# Reading a Minibinder Interface Through Its Variants

Our target is a bacterial HTH hxlR-type domain-containing protein.

Target sequence: MRRLEGKWKLVILFHLFGGKLLRFSELERAIPAITQKMLIQQLRQMEADGVVRRIVHHQVPPKVEYGLTDWGQALCPALDAILKWADLREEMNNSET

Starting minibinder sequence: SSAAERYEIAMELFNAILQVAVFGDLSALPDVRRYAPLASKRTRRIARRIIREIRKARRKGGELTPEMDATFDEMLEAAQ

The predicted pose of the binder on its target:
């Protein structure tokens, strides 16, 4: 349970890399295994954590998008490189068995 | 097997570290304390690297409170 919740935050984070702005429905489609309730919960928490920002475009109809804060964006390239390094090392160790 | 167990422990540890360090979820801190001593020496070294790199990023961005900085110290101690 807790591991899956952490996985969703990281997956959402990776989809917002590169200054992407995505609507809720676009995130749902990008992460088909996540439930709508869980995605709402995760985005709300990531806003409270200061990693994600919700952007309201005042137009008709209103457009709401999610993106990374400046802090979240600055953090992610280093984190992505470390995570990819960790995944590669784990795959190599697992192949020895 | 021990390889599968090592992988699972590493993933639990890394995930808990990220929940605390990136997302500020202090409820994951007990998991860092639980899984760090179970992890291999190599896994703990990687964990310390992840912790230090995220701490560095927070400092550069001016987003490292004293409370969070102390939490980073606690995680590094657990991963010794």
């Amino acid at each position: 349970m807790r591991r899956l919740e952490g996985k969703w935050k990281l997956v959402i984070l990776f989809h917002l890399f590169g200054g992407k702005l995505l609507r809720f429905s676009e995130l749902e489609r990008a992460i088909p295994a996540i439930t709508q309730k869980m995605l709402i919960q995760q985005l709300r928490q990531m806003e409270a954590d200061g990693v994600v920002r919700r952007i309201v475009h005042h137009q008709v109809p209103p457009k709401v998008e999610y993106g990374l804060t400046d802090w979240g964006q600055a953090l992610c390239p280093a984190l992505d490189a470390i995570l990819k390094w960790a995944d590669l090392r784990e795959e190599m160790n697992n192949s020895e068995t | 097997s021990s390889a599968a167990e090592r992988y699972e422990i590493a993933m639990e540890l890394f995930n808990a570290i990220l929940q605390v360090a990136v997302f500020g979820d202090l409820s994951a801190l007990p998991d860092v304390r639980r899984y760090a001593p179970l992890a291999s020496k190599r896994t703990r070294r990687i964990a310390r690297r992840i912790i230090r790199e995220i701490r560095k990023a927070r400092r550069k961005g001016g987003e490292l409170t004293p409370e969070m900085d102390a939490t980073f110290d606690e995680m590094l101690e657990a991963a010794q």

Every structure and binding effect here is computed rather than measured, and any of them may be mistaken.

## 1. I54A

We begin in the binder's third helix with I54A, which is computed to be neutral relative to the parent, meaning the best design so far. The binder's Ile54 rests against target Leu75, while alanine only grazes Leu75 and Trp71. Giving up that hydrophobic contact seems to cost little, so the full bulk of isoleucine may be dispensable. The starting design remains the parent.

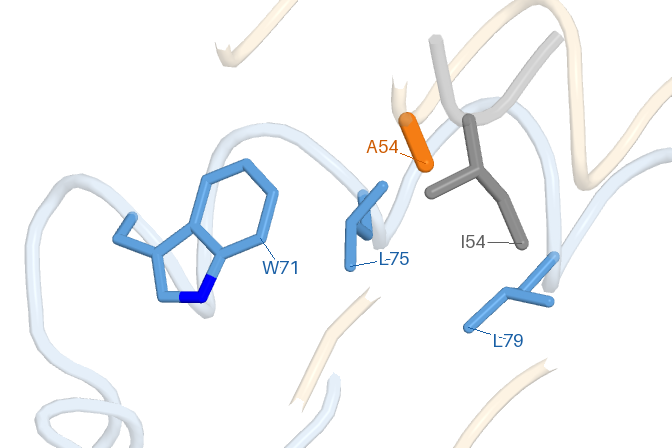
I54A is shown near target Trp71, Leu75 and Leu79, with the old side chain gray, the new one orange and the target residues blue. In every panel, a dashed line is a polar contact in that particular model; the discussion ignores those that don't recur across predictions.

## 2. Y7R/Q19T

Over in helix 1, the pair Y7R/Q19T is predicted to diminish binding. In the parent, Tyr7 has no consistent partner on the target, and Gln19 just brushes target Gly6 and Lys9. The variant cannot be placed reliably on the target at all. Those faint contacts don't explain the loss, and we can't assign it to either edit alone. We keep neither.

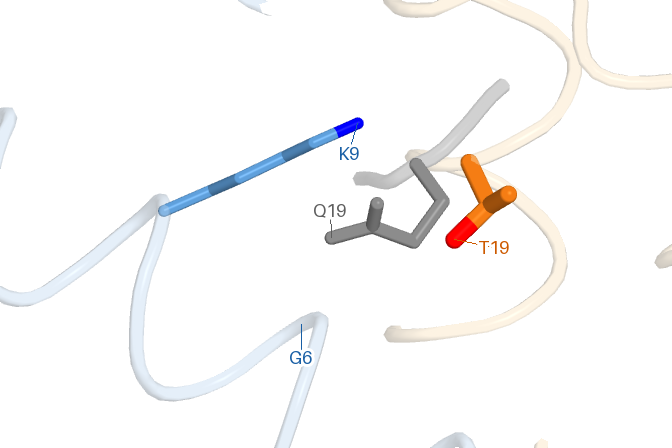
Q19T appears beside target Gly6 and Lys9, with the variant laid onto the parent's pose.

## 3. F23I

F23I, also in helix 1, is computed to be unfavorable. The binder's Phe23 nestles among target Lys9, Met46, Asp49 and Val51, and with isoleucine the binding arrangement becomes uncertain. Both side chains are hydrophobic, but a short, branched one may be a poor substitute for a flat ring in this pocket. Phe23 stays.

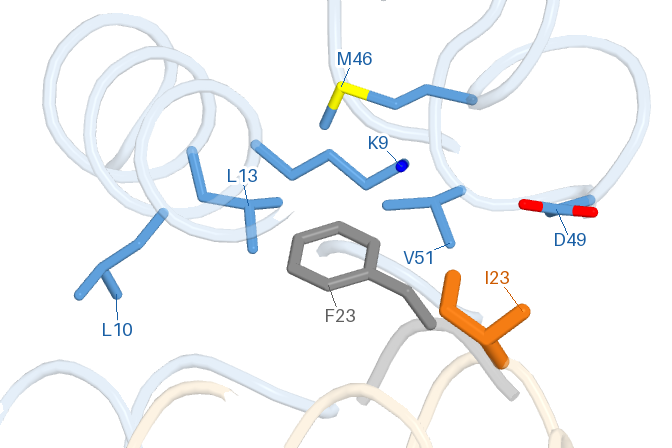
F23I is shown among target Lys9, Leu10, Leu13, Met46, Asp49 and Val51.

## 4. F23D

Now take F23D at the same position: predicted binding is about unchanged. The ring's contacts with target Lys9, Met46, Asp49 and Val51 disappear, the binder shifts, and aspartate makes only glancing contact with target Arg3. We are therefore comparing different poses, and shouldn't conclude that the original pocket welcomes a charge. The shift may compensate for the missing ring. We stay with the parent.

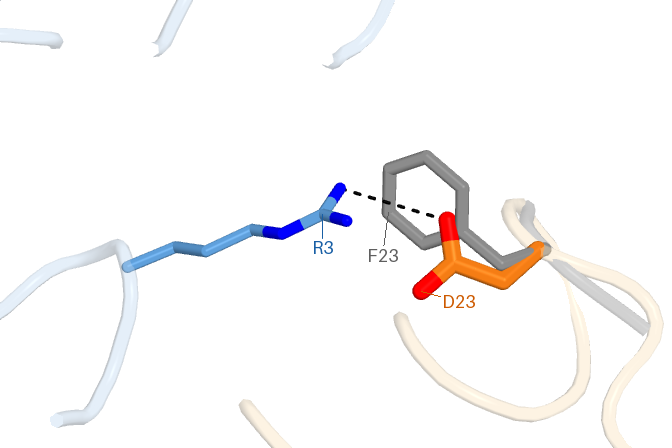
F23D appears near target Arg3, with the old binder laid onto the new pose.

## 5. I54Y

Back in helix 3, I54Y is predicted to diminish binding. Where the parent sets Ile54 against target Leu75, the tyrosine variant finds no dependable fit. Recall that alanine is tolerated here. Together, the two results suggest a position that can spare some volume but has trouble housing a large ring with a polar tip. We retain Ile54.

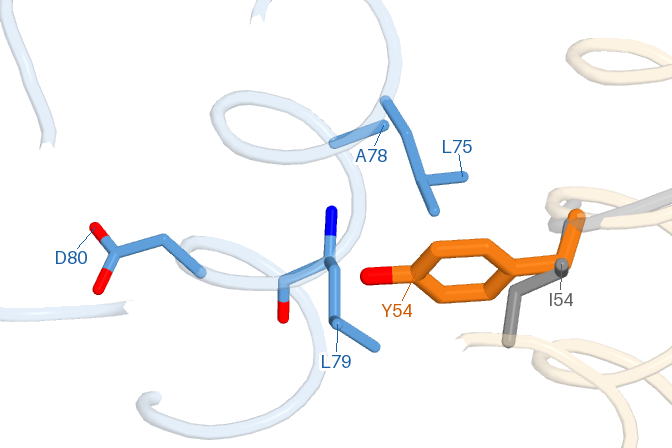
I54Y is shown by target Leu75, Ala78, Leu79 and Asp80, with the variant laid onto the parent's pose.

## 6. E8Q

E8Q removes a negative charge from helix 1 and makes no appreciable difference to predicted binding. Neither glutamate nor glutamine holds a lasting contact with the target, so this charge probably matters little to the interface. The edit is not carried forward.

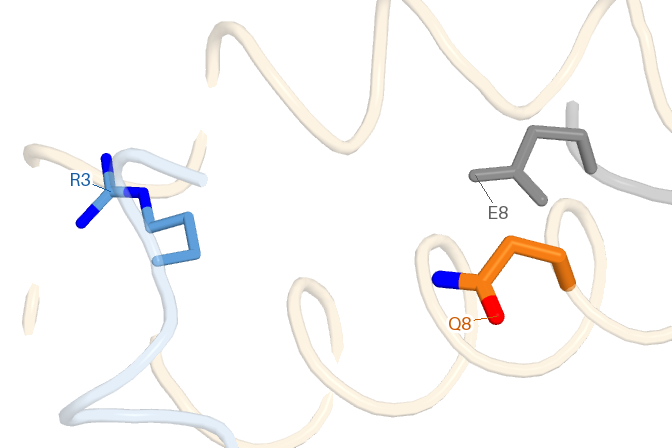
E8Q is shown with target Arg3.

## 7. I50L

In helix 3, I50L is computed to be neutral. The binder's Ile50 lies against target Ile82; leucine keeps that partner and also reaches Ala78. Either hydrophobic shape appears to serve, and an added contact does not automatically bring a gain. The parent stands.

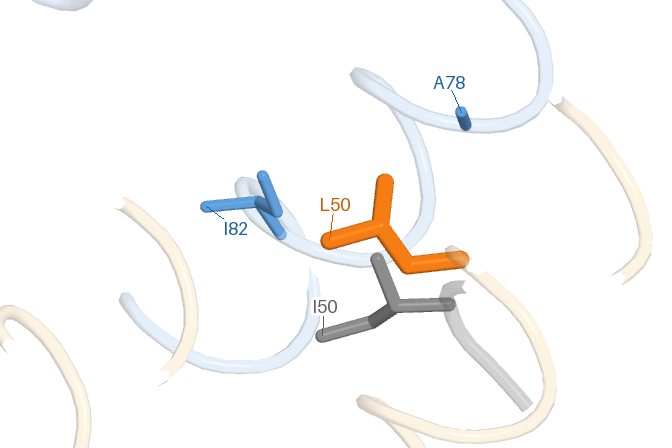
I50L appears alongside target Ala78 and Ile82.

## 8. Q19N/I46V

Q19N/I46V shortens a side chain in each of helices 1 and 3, and is predicted to boost binding. The binder's Gln19 skims target Gly6 and Lys9, whereas Asn19 skims only Gly6. Meanwhile, the binder's Ile46 has no stable target contact, but Val46 settles against target Trp85.

How can a smaller residue make more contact? Perhaps it lets the helix sit closer to the broad tryptophan ring. But the edits arrive together, so the credit belongs to the pair, and this variant becomes the parent.

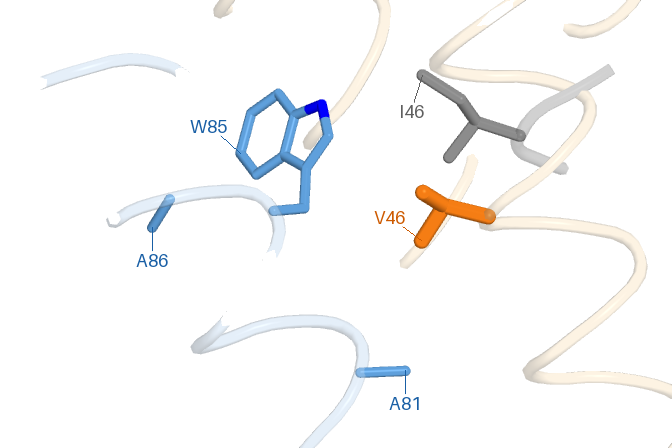
I46V is shown near target Ala81, Trp85 and Ala86.

## 9. L18I

The helix 1 edit L18I is computed to be favorable. Both leucine and isoleucine meet target Leu10, so the partner stays the same while the branch moves closer to the binder's backbone. Next door, the binder's Asn19 gains a hydrogen bond to the backbone of target Gly6. One plausible reading is that the new shape subtly reseats the helix. We carry Ile18 forward.

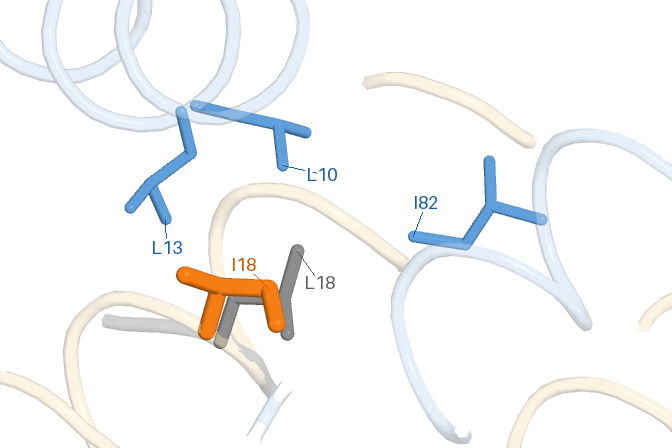
L18I appears with target Leu10, Leu13 and Ile82.

## 10. R58E

Reversing a charge in helix 3 with R58E is predicted to diminish binding. Both side chains lean on target Trp71, so a lost partner isn't the explanation. Chemistry offers a possibility: arginine's flat, positive tip can interact well with an aromatic face, and a carboxylate is less suited to that role. We keep Arg58.

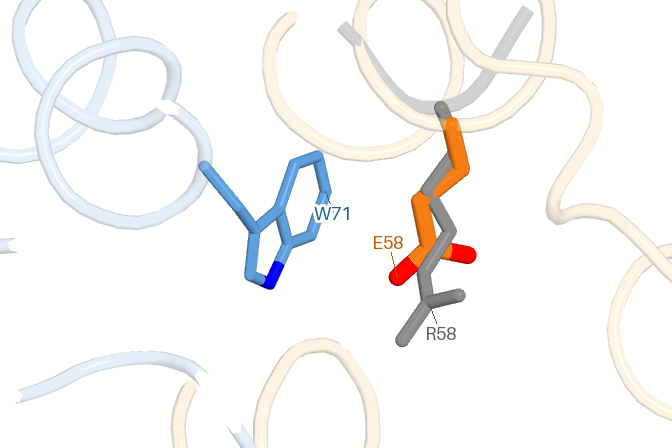
R58E is shown beside target Trp71.

## 11. R42K/R58K

R42K/R58K preserves both positive charges in helix 3 and is computed to be unfavorable. The parent's Arg42 lies along target Trp85 and hydrogen-bonds to its backbone. Lys42 loses both interactions and merely grazes target Leu88. Lys58, like the arginine it replaces, still contacts target Trp71.

Charge alone is apparently insufficient at one or both sites. The lost hydrogen bond is a reasonable suspect, though this pair cannot isolate it. Both arginines stay.

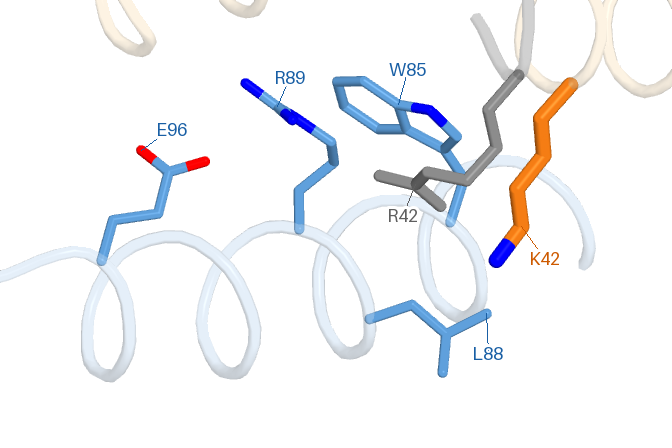
R42K appears near target Trp85, Leu88, Arg89 and Glu96.

## 12. S1V

At the binder's amino terminus, S1V is predicted to diminish binding. This loop position makes no persistent contact with the target as either serine or valine, so the contacts leave the result unexplained. The parent is unchanged.

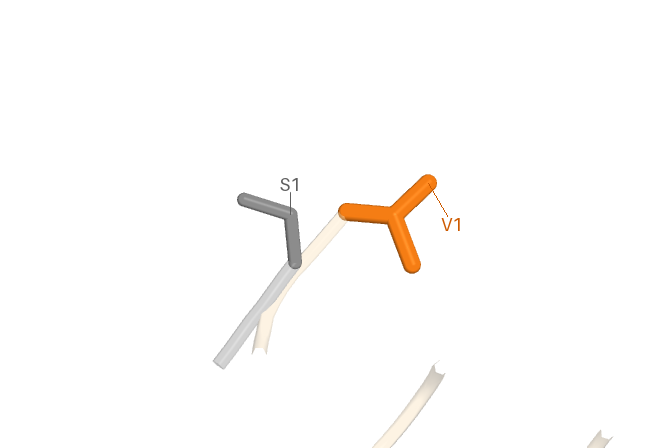
S1V is shown with no target residue close enough to be drawn.

## 13. V22M/R42Y

V22M/R42Y, spanning helices 1 and 3, is computed to be strongly unfavorable. The binder's Val22 touches target Trp71 and Leu75; the longer methionine keeps Leu75 but trades Trp71 for Leu13 and Val51. The binder's Tyr42 meets target Trp85 and Leu88, without arginine's hydrogen bond to the Trp85 backbone.

Methionine may crowd a site suited to a compact residue, the missing bond may matter, or both. We take neither edit forward.

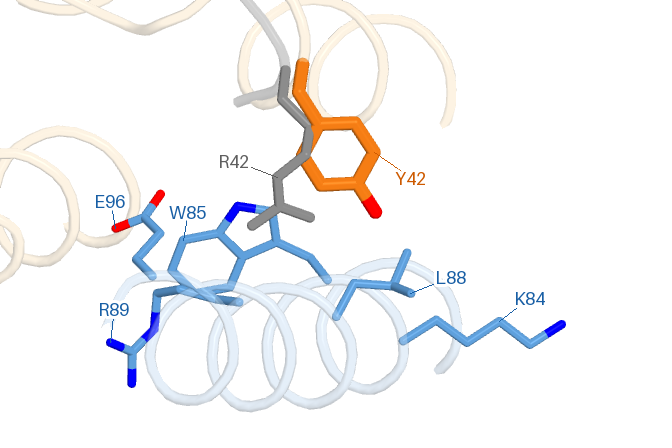
R42Y is shown among target Lys84, Trp85, Leu88, Arg89 and Glu96.

## 14. A3K/I18H

Two helix 1 edits, A3K/I18H, are predicted to diminish binding sharply. In the parent, the backbone of Ala3 hydrogen-bonds to target Arg89, and Ile18 sits against target Leu10. The variant has no trustworthy docked arrangement, so we can only reason from those earlier contacts. Lysine could bring positive charge near an arginine, and histidine could put a polar ring into a hydrophobic contact. Either might hurt, and both are dropped.

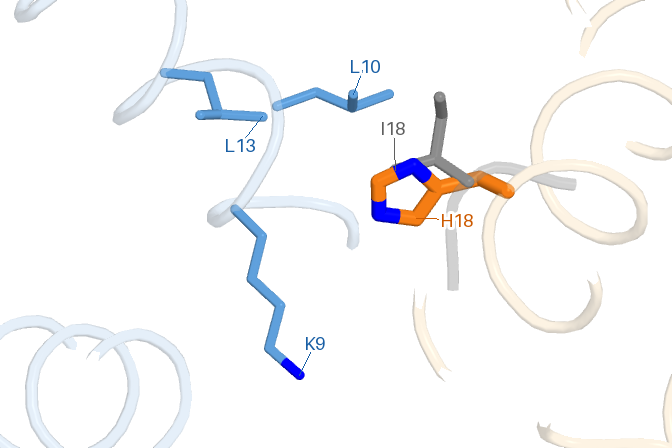
I18H appears beside target Lys9, Leu10 and Leu13.

## 15. Y7R

Y7R now comes on its own, and it is computed to be neutral. In the current parent, Tyr7 in helix 1 rests on target Trp85 and Arg89. Arginine gives up that packing and puts a like charge near Arg89, so the contacts don't explain why it is tolerated.

This casts some suspicion on Q19T in variant 2, although the parent has changed since then and the comparison is imperfect. We keep Tyr7.

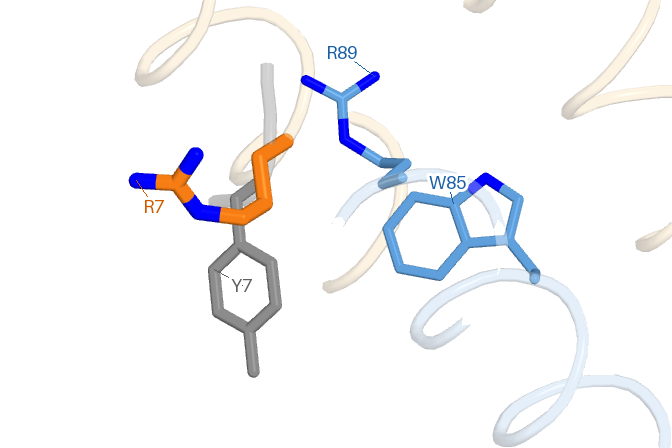
Y7R is shown with target Trp85 and Arg89.

## 16. G61F

Toward the end of helix 3, G61F is predicted to boost binding. Glycine offers the target no regular contact, while phenylalanine reaches target Asp70, Trp71 and Ala74. The binder's Ala57 also comes into contact with Trp71. The ring probably extends the buried surface, covering the tryptophan and the small alanine a helical turn away. This variant becomes the parent.

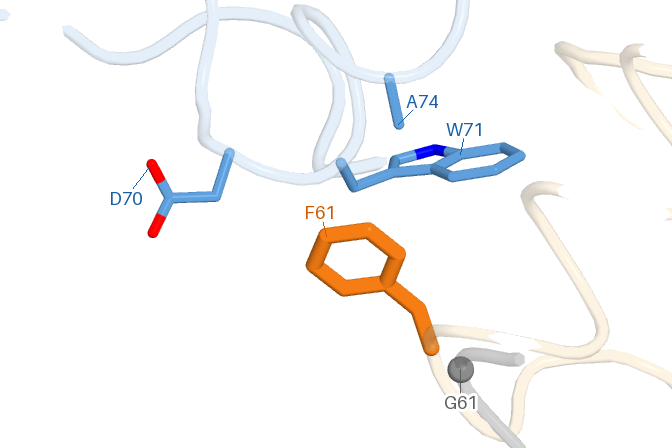
G61F appears next to target Asp70, Trp71 and Ala74.

## 17. Y7E

With Y7E in helix 1, predicted binding holds about level. Tyrosine contacts target Trp85 and Arg89; glutamate loses Trp85 but stays against Arg89 and forms a salt bridge with it. Since positive and negative replacements both fare about as well as tyrosine, this position seems to have little preference among them. The parent keeps Tyr7.

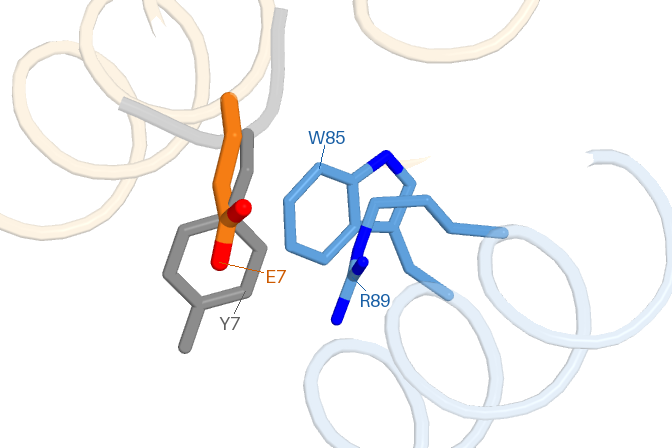
Y7E is shown near target Trp85 and Arg89.

## The resulting design and what the target wants

The best design overall is variant 16, which carries L18I/Q19N/I46V/G61F. It is predicted to bind far better than the starting design, and its interface is modelled with confidence.

Final sequence: SSAAERYEIAMELFNAIINVAVFGDLSALPDVRRYAPLASKRTRRVARRIIREIRKARRKFGELTPEMDATFDEMLEAAQ

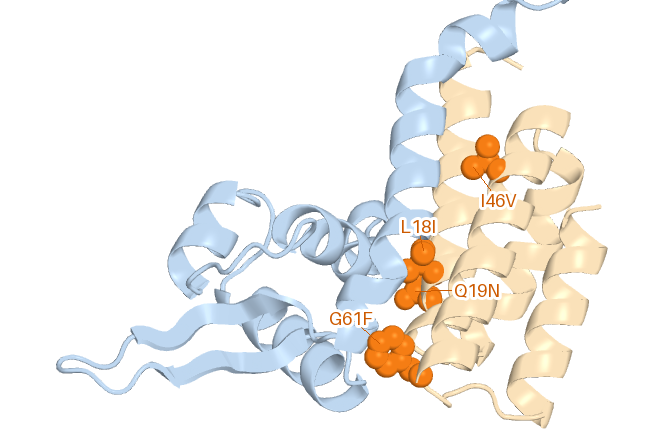
The whole final complex is shown with the target pale blue, the binder pale orange and the side chains that differ from the start as orange spheres.

So what do the predictions favor? Broadly, they favor a hydrophobic face built from binder helices 1 and 3. In helix 1, position 18 does best with isoleucine against target Leu10. Compact Val22 meets target Leu75, and aromatic Phe23 fills the pocket formed by target Lys9, Leu13, Met46, Asp49 and Val51. The final model also has polar links that no variant tests, from binder Glu12 to target Lys7 and from binder Asn15 to the backbone of target Gly6.

Two target tryptophans organize much of the rest. Trp85 is surrounded by the binder's Tyr7, Ala10, Met11, Phe14 and Val46, with a hydrogen bond from Thr43; the evidence for Val46 comes only in combination with Asn19. Target Trp71 is covered by the binder's Ala57, Arg58 and Phe61, and there the predictions favor arginine over glutamate at 58 and an aromatic ring over glycine at 61. Between these patches, aliphatic side chains at binder positions 50 and 54 suit target Ile82, Ala78 and Leu75.

The predictions argue against isoleucine at binder position 23, tyrosine at 54 and, for unclear reasons, valine at 1. With less certainty, because the edits come in pairs, they also discourage histidine at 18, methionine at 22 and replacing Arg42. Changing the charge at 7 or 8 offers little. What they favor is closely fitting hydrophobic side chains through the middle of the interface, with good coverage of the tryptophan at each end.